Designing a minibinder against glutaredoxin

The target is glutaredoxin from Micrococcaceae: MALEVTVHTKDACGECVKTKNALNLRQVPHQTIHVADDQVEKIEQLRDIAEQMGVGATMPFVQVIDTTTGEAEQWFGHRPDKIVEHITTKRSRKQS

The starting binder has 72 residues: SEEEYKRFLRAMLEFAEEMLERAKNPEIKALLVELIDMIEDVLSQNEPIPEETIREIARKLERIVELFRENN

The predicted pose of the binder on its target:
């Protein structure tokens, strides 16, 4: 099983740091995409995604893709519950 | 020692995550998320870990285990 984990971050973002720390403590490989404050189009895209999900667009934005099944999950904010459910648990099963 | 404290915290982190996976009660889930956050913050610092921090984490985990047995 291979998970592709992407963390979108911004400047001065404590929850971004927490999320990356959580992944690093568990040795979870992940890509980081930094969203600079002047990337207005990207920021608007993230706001649109959050609105469609019915949540606030509070960074980080995390995406997880199971490359075997094509299943995708995404969330905003530092979410230890989401990390456990969609990253930690899937990695420990290896053949789910 | 500092290394022993970190080893203890990593064990507690793994245990808390296993409990979170099995937790059904939203109040218990919230307590586990808070505890996991606390442990991760401590492990991510480059500062010495006070013994009282270790004791506080242990007390919080013990309380959550009791609640889990009674209310999950």
């Amino acid at each position: 099983m291979a998970l592709e984990v992407t963390v979108h971050t911004k400047d001065a973002c404590g929850e971004c740091v927490k999320t990356k720390n959580a992944l690093n403590l568990r040795q979870v490989p992940h890509q980081t995409i930094h969203v600079a404050d002047d990337q207005v189009e990207k920021i608007e895209q993230l706001r649109d995604i959050a609105e469609q999900m019915g949540v606030g667009a509070t960074m980080p934005f995390v995406q997880v893709i199971d490359t075997t099944t094509g299943e995708a999950e995404q969330w905003f904010g530092h979410r230890p519950d989401k990390i456990v459910e969609h990253i930690t648990t899937k990695r420990s099963r290896k053949q789910s | 020692s500092e290394e022993e404290y970190k080893r203890f915290l990593r064990a507690m982190l793994e245990f808390a995550e296993e409990m979170l996976e099995r937790a059904k009660n939203p109040e218990i889930k919230a307590l586990l998320v808070e505890l996991i956050d606390m442990i991760e913050d401590v492990l991510s610092q480059n500062e010495p870990i006070p013994e009282e921090t270790i004791r506080e984490i242990a007390r919080k985990l013990e309380r959550i285990v009791e609640l889990f047995r009674e209310n999950n």

All structures and outcomes here are computed predictions, not measurements.

1. What does Glu21Asp do in the binder's first helix? The variant scores about level with the parent, the best design so far, so the starting sequence stays. Glu21 rests against the target's Thr89 and forms a salt bridge with its Arg93. Aspartate keeps the charge but is one carbon shorter, and it loses the bridge and only grazes Val84 and Thr89. Since this costs so little, the pairing with Arg93 probably contributes little.

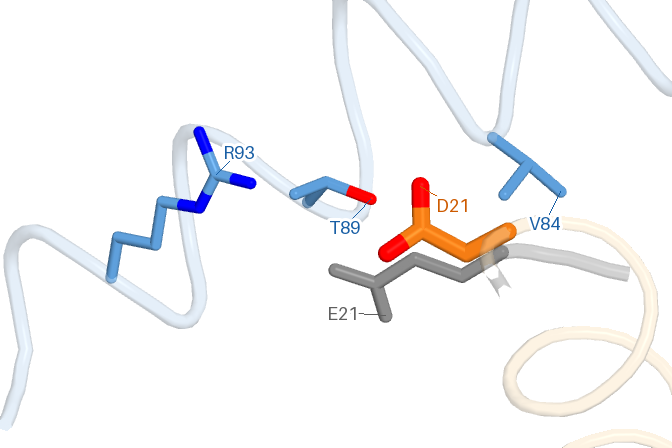
Glu21Asp near the target's Val84, Thr89 and Arg93, with the old side chain in gray, the new one in orange and target residues in blue. Throughout, dashed lines are the polar contacts of just the one model drawn; a bond that most other predictions lack is treated as absent in the text.

2. How does the pair Arg10Leu/Asp41Tyr fare? It scores below the parent and is dropped. In the parent, Arg10 on the first helix hydrogen-bonds to the backbone of the target's Leu25, while Asp41 on the second forms a salt bridge with the target's Lys18. Leucine cannot donate that hydrogen bond, and tyrosine has no negative charge to offer the lysine. The variant has no reliable predicted placement, so the two effects cannot be told apart.

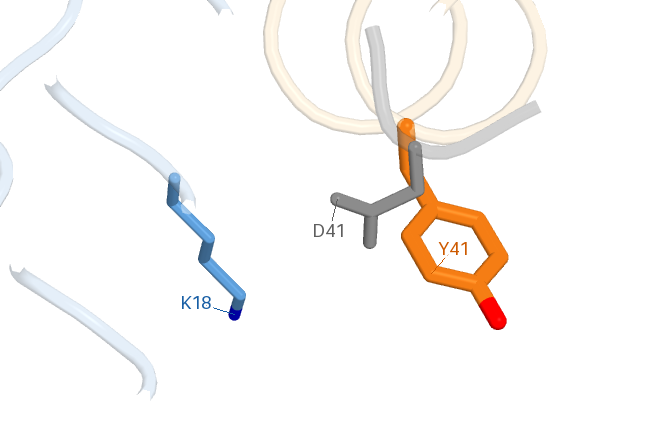
Asp41Tyr, shown with the target's Lys18.

3. What happens with Glu40Gln, in the second helix? This variant scores below the parent, which is kept. Glu40 lies across the target's Ala22 and Leu25 and pairs its carboxylate with Arg26. Glutamine is almost the same size but neutral, and it retains only the contact with Ala22. With shape so nearly conserved, the likeliest explanation is that this position needs a negative charge facing the arginine.

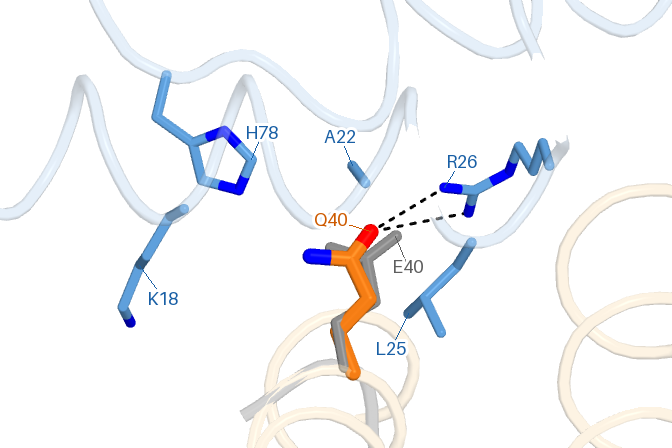
Glu40Gln among the target's Lys18, Ala22, Leu25, Arg26 and His78.

4. And Glu21Leu? Leucine scores above the parent, and this variant becomes the new parent. The binder gives up glutamate's contacts with the target's Thr89 and Arg93, and the leucine settles against Val84 instead. A nonpolar side chain suits a valine, since the two can shield each other from water. That burial seems to be worth more than the salt bridge, which already looked dispensable with aspartate.

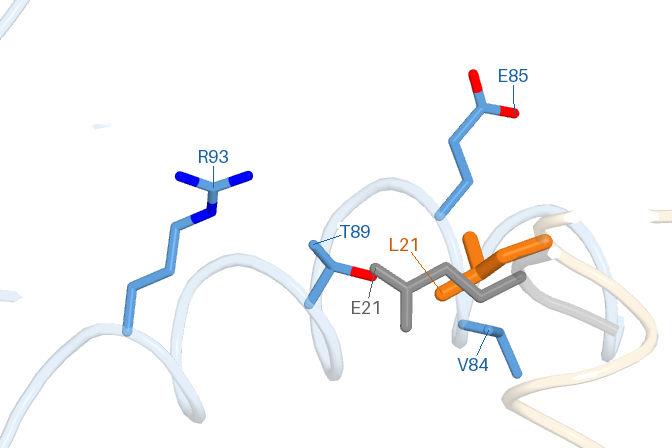
Glu21Leu beside the target's Val84, Glu85, Thr89 and Arg93.

5. What comes of Arg10Met/Glu17Phe/Leu20Trp/Glu40Phe? Together they score below the parent, and none is carried forward. Met10 loses arginine's backbone hydrogen bond, but the aromatic rings all find the target. Phe17 lies against Arg26, Val84 and Thr88, Trp20 trades leucine's contact with Asp81 for Glu85 and Thr89 while keeping Val84, and Phe40 covers Ala22, Leu25 and Arg26. The salt bridges from Glu17 and Glu40 to Arg26 are gone, however, and the binder shifts. Its Glu14 picks up Arg26 and its Asp37 meets Pro80, but Leu21 leaves Val84, and Asp37 and Asp41 both let go of Lys18. The added nonpolar contact apparently fails to repay the disrupted charge pairs.

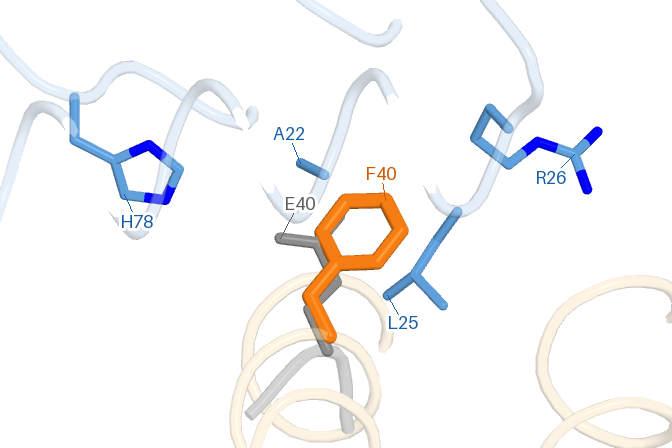
Glu40Phe with the target's Ala22, Leu25, Arg26 and His78.

6. Where does Arg10Ser/Leu21Val land? It scores about the same as the parent, which stays in place with Leu21. Ser10 has no lasting contact with the target, so the hydrogen bond to the Leu25 backbone is lost. Val21 is still nonpolar but has less reach than leucine, and only brushes the target's Val84 and Thr89. Unless the substitutions offset each other, Arg10 is not essential and position 21 can accept a smaller nonpolar residue.

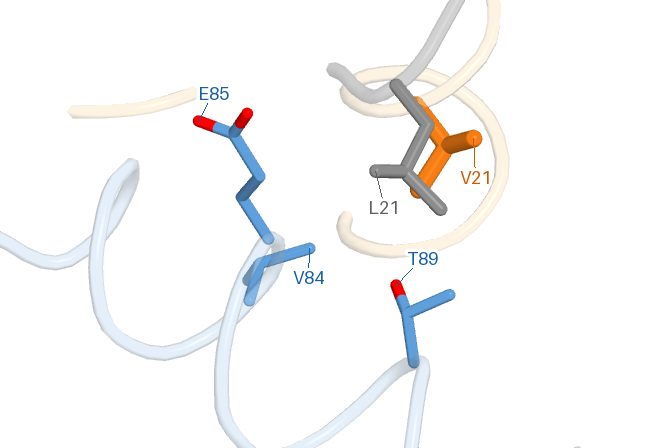
Leu21Val next to the target's Val84, Glu85 and Thr89.

7. What is the effect of Asp37Gln? The result is a score below the parent's, so aspartate stays. From the second helix, Asp37 forms a salt bridge with the target's Lys18 and a hydrogen bond with His78, which sits in a loop. Glutamine preserves the hydrogen bond but not the bridge. Nearby, the binder's Asp41 also loses Lys18, and its Val33 loses touch with the target's Asp81. A short acidic side chain here seems to help hold its neighbors in position, which the hydrogen bond alone does not do.

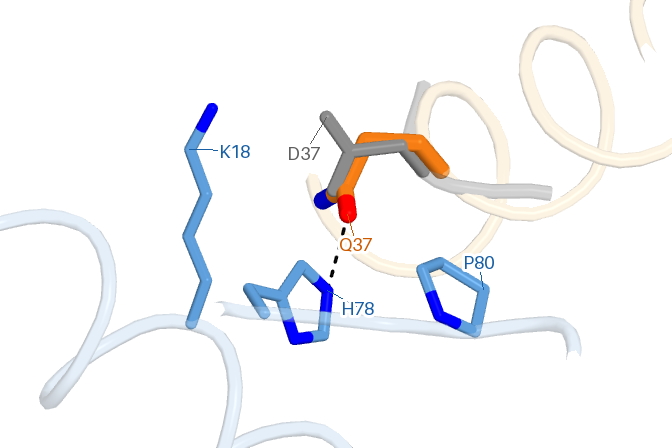
Asp37Gln with the target's Lys18, His78 and Pro80.

8. How does the design respond to Val33Tyr? It scores far below the parent, and the substitution is discarded. Val33, on the second helix, nestles against the target's Pro80 and Asp81. With tyrosine there, the prediction cannot place the binder with confidence. No new contacts can be read, but a plausible inference is that a spot suited to compact valine has no room for a large ring.

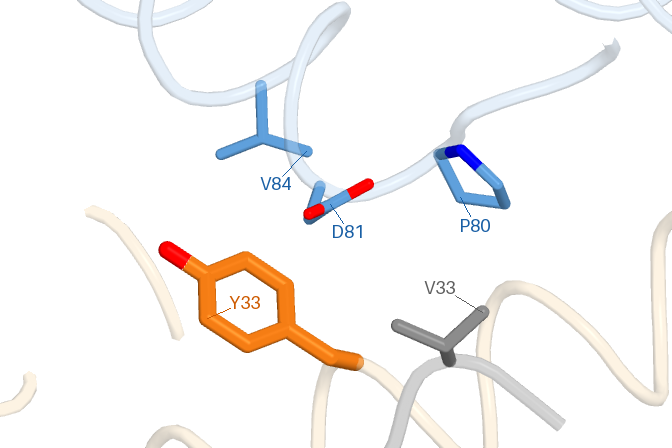
Val33Tyr, drawn with the target's Pro80, Asp81 and Val84.

9. What about Asp41Trp? This variant falls far below the parent and is set aside. Tryptophan removes the salt bridge to the target's Lys18 and makes no steady contact in its place. The effects spread across the binder: Arg10 loses the Leu25 backbone, Leu20 loses Val84 and Val33 loses Asp81, while Leu21 gains a contact with Glu85. Lost charge, added bulk or both may be responsible, and the result fits the lower score of the earlier variant carrying Tyr41.

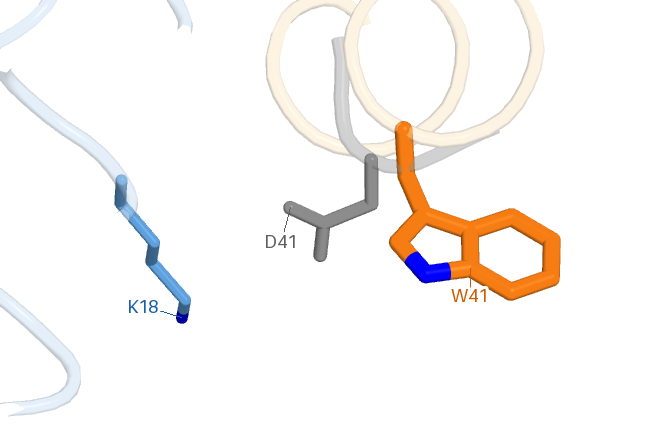
Asp41Trp and the target's Lys18.

10. How does Ser44Lys turn out? Its score is far below the parent's, so serine remains. Both side chains touch the target's Asn21 from the end of the second helix, and that contact does not explain the difference. The change appears a turn away, where the binder's Asp41 loses its bridge to the target's Lys18. A long, positively charged side chain may compete for the aspartate or repel the target's lysine.

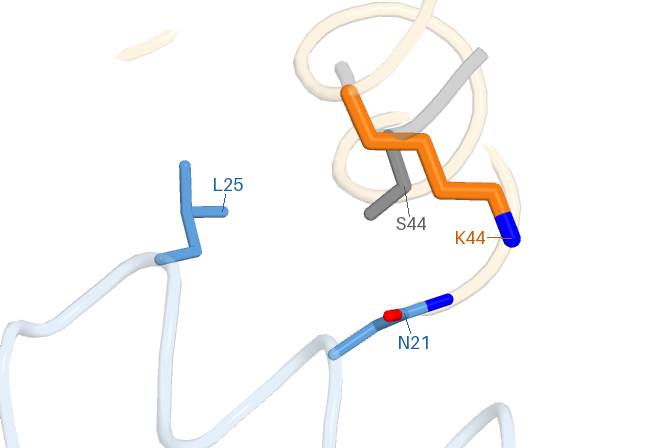
Ser44Lys beside the target's Asn21 and Leu25.

11. What follows from Arg10Phe/Glu17Lys/Asp37Ser/Glu40Arg? The combination scores far below the parent and is not kept. Glu17 and Glu40, which paired with the target's Arg26, both become positive, and Asp37 loses the charge it offered Lys18. The binder is predicted to dock in a different way, with Lys17 and Arg40 bridging to the target's Glu4. Lys17 also touches the target's Ile65, and Arg40 leans on and hydrogen-bonds to its Thr67, while Phe10 and Ser37 find no stable partner. The charge reversals probably make the original site unfavorable, though no single substitution can be blamed.

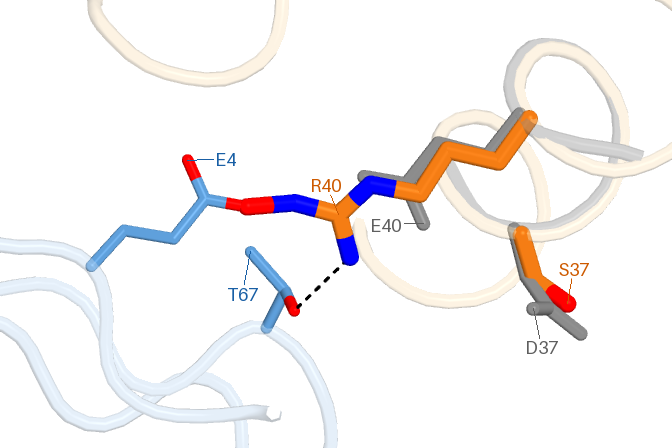
Glu40Arg and Asp37Ser with the target's Glu4 and Thr67, the old binder overlaid on the new pose.

12. How do Arg10Phe/Leu21Val/Val33Trp/Ile36Leu work together? They score far below the parent, which carries on unchanged. The variant has no dependable pose to compare with the parent's, in which Arg10 reaches the target's Leu25, Leu21 meets Val84, Val33 sits on Pro80 and Asp81, and Ile36 skims Arg26 and Pro80. Trp33 is the leading suspect, because tyrosine alone there caused a similarly large drop, whereas a variant with Val21 and without Arg10 held level. The part played by Phe10 and Leu36 is unknown.

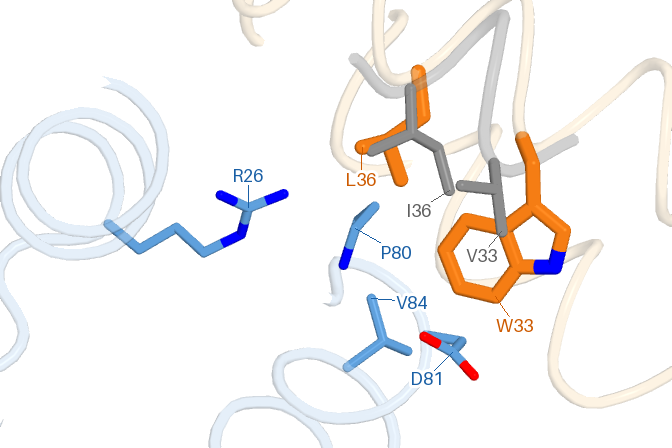
Val33Trp and Ile36Leu near the target's Arg26, Pro80, Asp81 and Val84.

13. What does Leu13Lys/Glu17Gln do to the first helix's interface? The pair scores far below the parent and is rejected. In the parent, Leu13 lightly touches the target's Arg26, and Glu17 forms a salt bridge with that arginine while resting on Val84. The substitutions remove a negative charge and add a positive one beside the same basic residue. Poorer charge matching is a reasonable guess, but the variant's placement is too uncertain to confirm it.

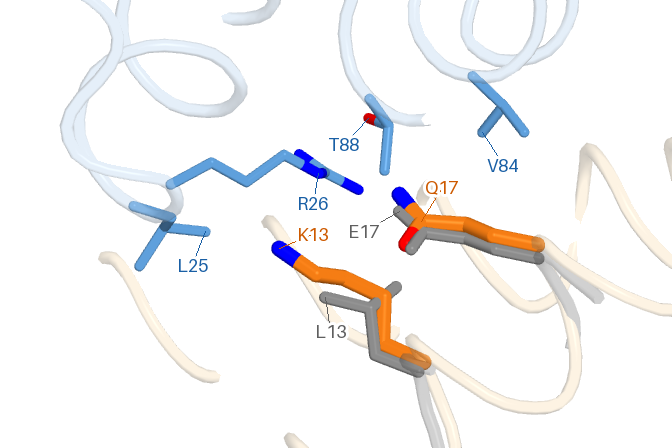
Glu17Gln and Leu13Lys with the target's Leu25, Arg26, Val84 and Thr88, the variant overlaid on the earlier design's pose.

14. What is the outcome of Arg10Lys/Glu40Asp? It scores above the parent and takes its place, so both substitutions join Leu21. Lys10 makes no persistent target contact, another sign that arginine's backbone hydrogen bond is optional. Asp40 no longer touches the target's Ala22, but it keeps Leu25 and, unlike glutamine, the salt bridge with Arg26. The shorter acid may hold that bridge with less flexibility. The contacts themselves show no gain, however, and neither substitution can take the credit alone.

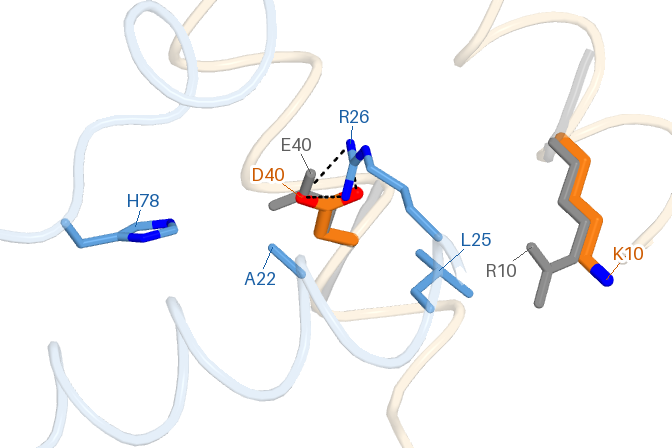
Glu40Asp and Arg10Lys with the target's Ala22, Leu25, Arg26 and His78.

15. How does Leu20Phe/Ser44Thr/Glu56Gln/Glu66Arg compare? This variant scores above the parent, and the whole set is carried forward. Phe20 keeps leucine's contacts with the target's Asp81 and Val84 and extends to Glu85. Thr44 stays on Asn21 and, with its extra methyl group, also reaches Leu25, while the binder's Asp37 gains a contact with Pro80. Gln56 and Arg66 lie on the third helix and, like the glutamates they replace, have no steady contact with the target. Fuller packing with the salt bridges intact is the likely benefit, although the substitutions are not tested separately.

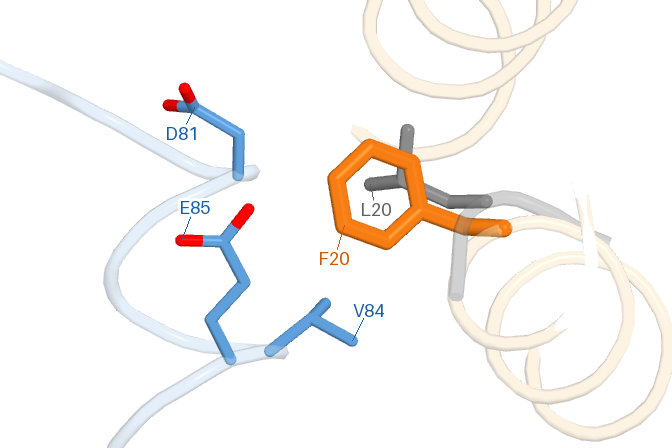
Leu20Phe against the target's Asp81, Val84 and Glu85.

16. What happens with Glu17Ala/Phe20Leu/Asp40Asn/Thr44Gly? The variant scores far below the parent, which is retained. Ala17 and Asn40 remove the acids that pair with the target's Arg26. Leu20 gives up the ring that reached Glu85, and Gly44 has no side chain to lay against Asn21 and Leu25. No trustworthy pose emerges. Since earlier parents manage with Leu20, and neutralizing position 40 alone lowers the score, the lost charges probably account for much of the drop.

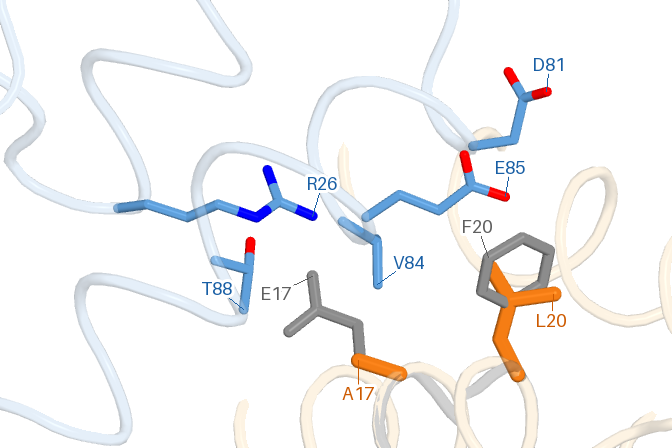
Phe20Leu and Glu17Ala with the target's Arg26, Asp81, Val84, Glu85 and Thr88, the variant overlaid on the earlier design's pose.

The best design overall is variant 15, which scores far above the start and has a confidently predicted interface. It carries Arg10Lys/Leu20Phe/Glu21Leu/Glu40Asp/Ser44Thr/Glu56Gln/Glu66Arg.

Its sequence is: SEEEYKRFLKAMLEFAEEMFLRAKNPEIKALLVELIDMIDDVLTQNEPIPEETIRQIARKLERIVRLFRENN

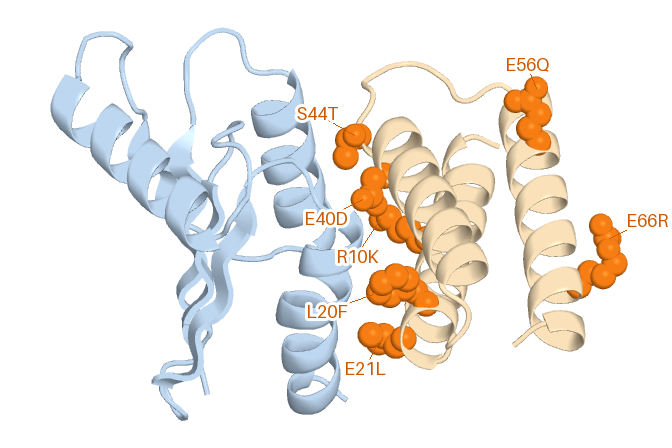
The final complex, with the target in pale blue, the binder in pale orange and the side chains that differ from the start as orange spheres.

Against this target, the predictions favor acidic side chains facing Lys18 and Arg26. The binder's Asp37 and Asp41 pair with Lys18, with Asp37 also hydrogen-bonding to His78, while Glu17 and an aspartate or glutamate at position 40 pair with Arg26. Single substitutions support positions 37, 40 and 41, whereas Glu17 is only ever changed alongside other residues.

Around those charges, the predictions favor nonpolar contacts of the right size. The binder's Phe20 and Leu21 cover the target's Val84, compact Val33 fits against Pro80 and Asp81, Leu43 rests on Leu25, and small Thr44 spans Asn21 and Leu25. The hydrogen bond from position 10 and the salt bridge to the target's Arg93 appear expendable. The changes to avoid, going by these predictions, are neutralizing or reversing the acids that face Lys18 and Arg26, placing lysine at binder position 13 or 44, and putting large aromatic rings at 33 or 41, with the caveat that Lys13 is never tested alone.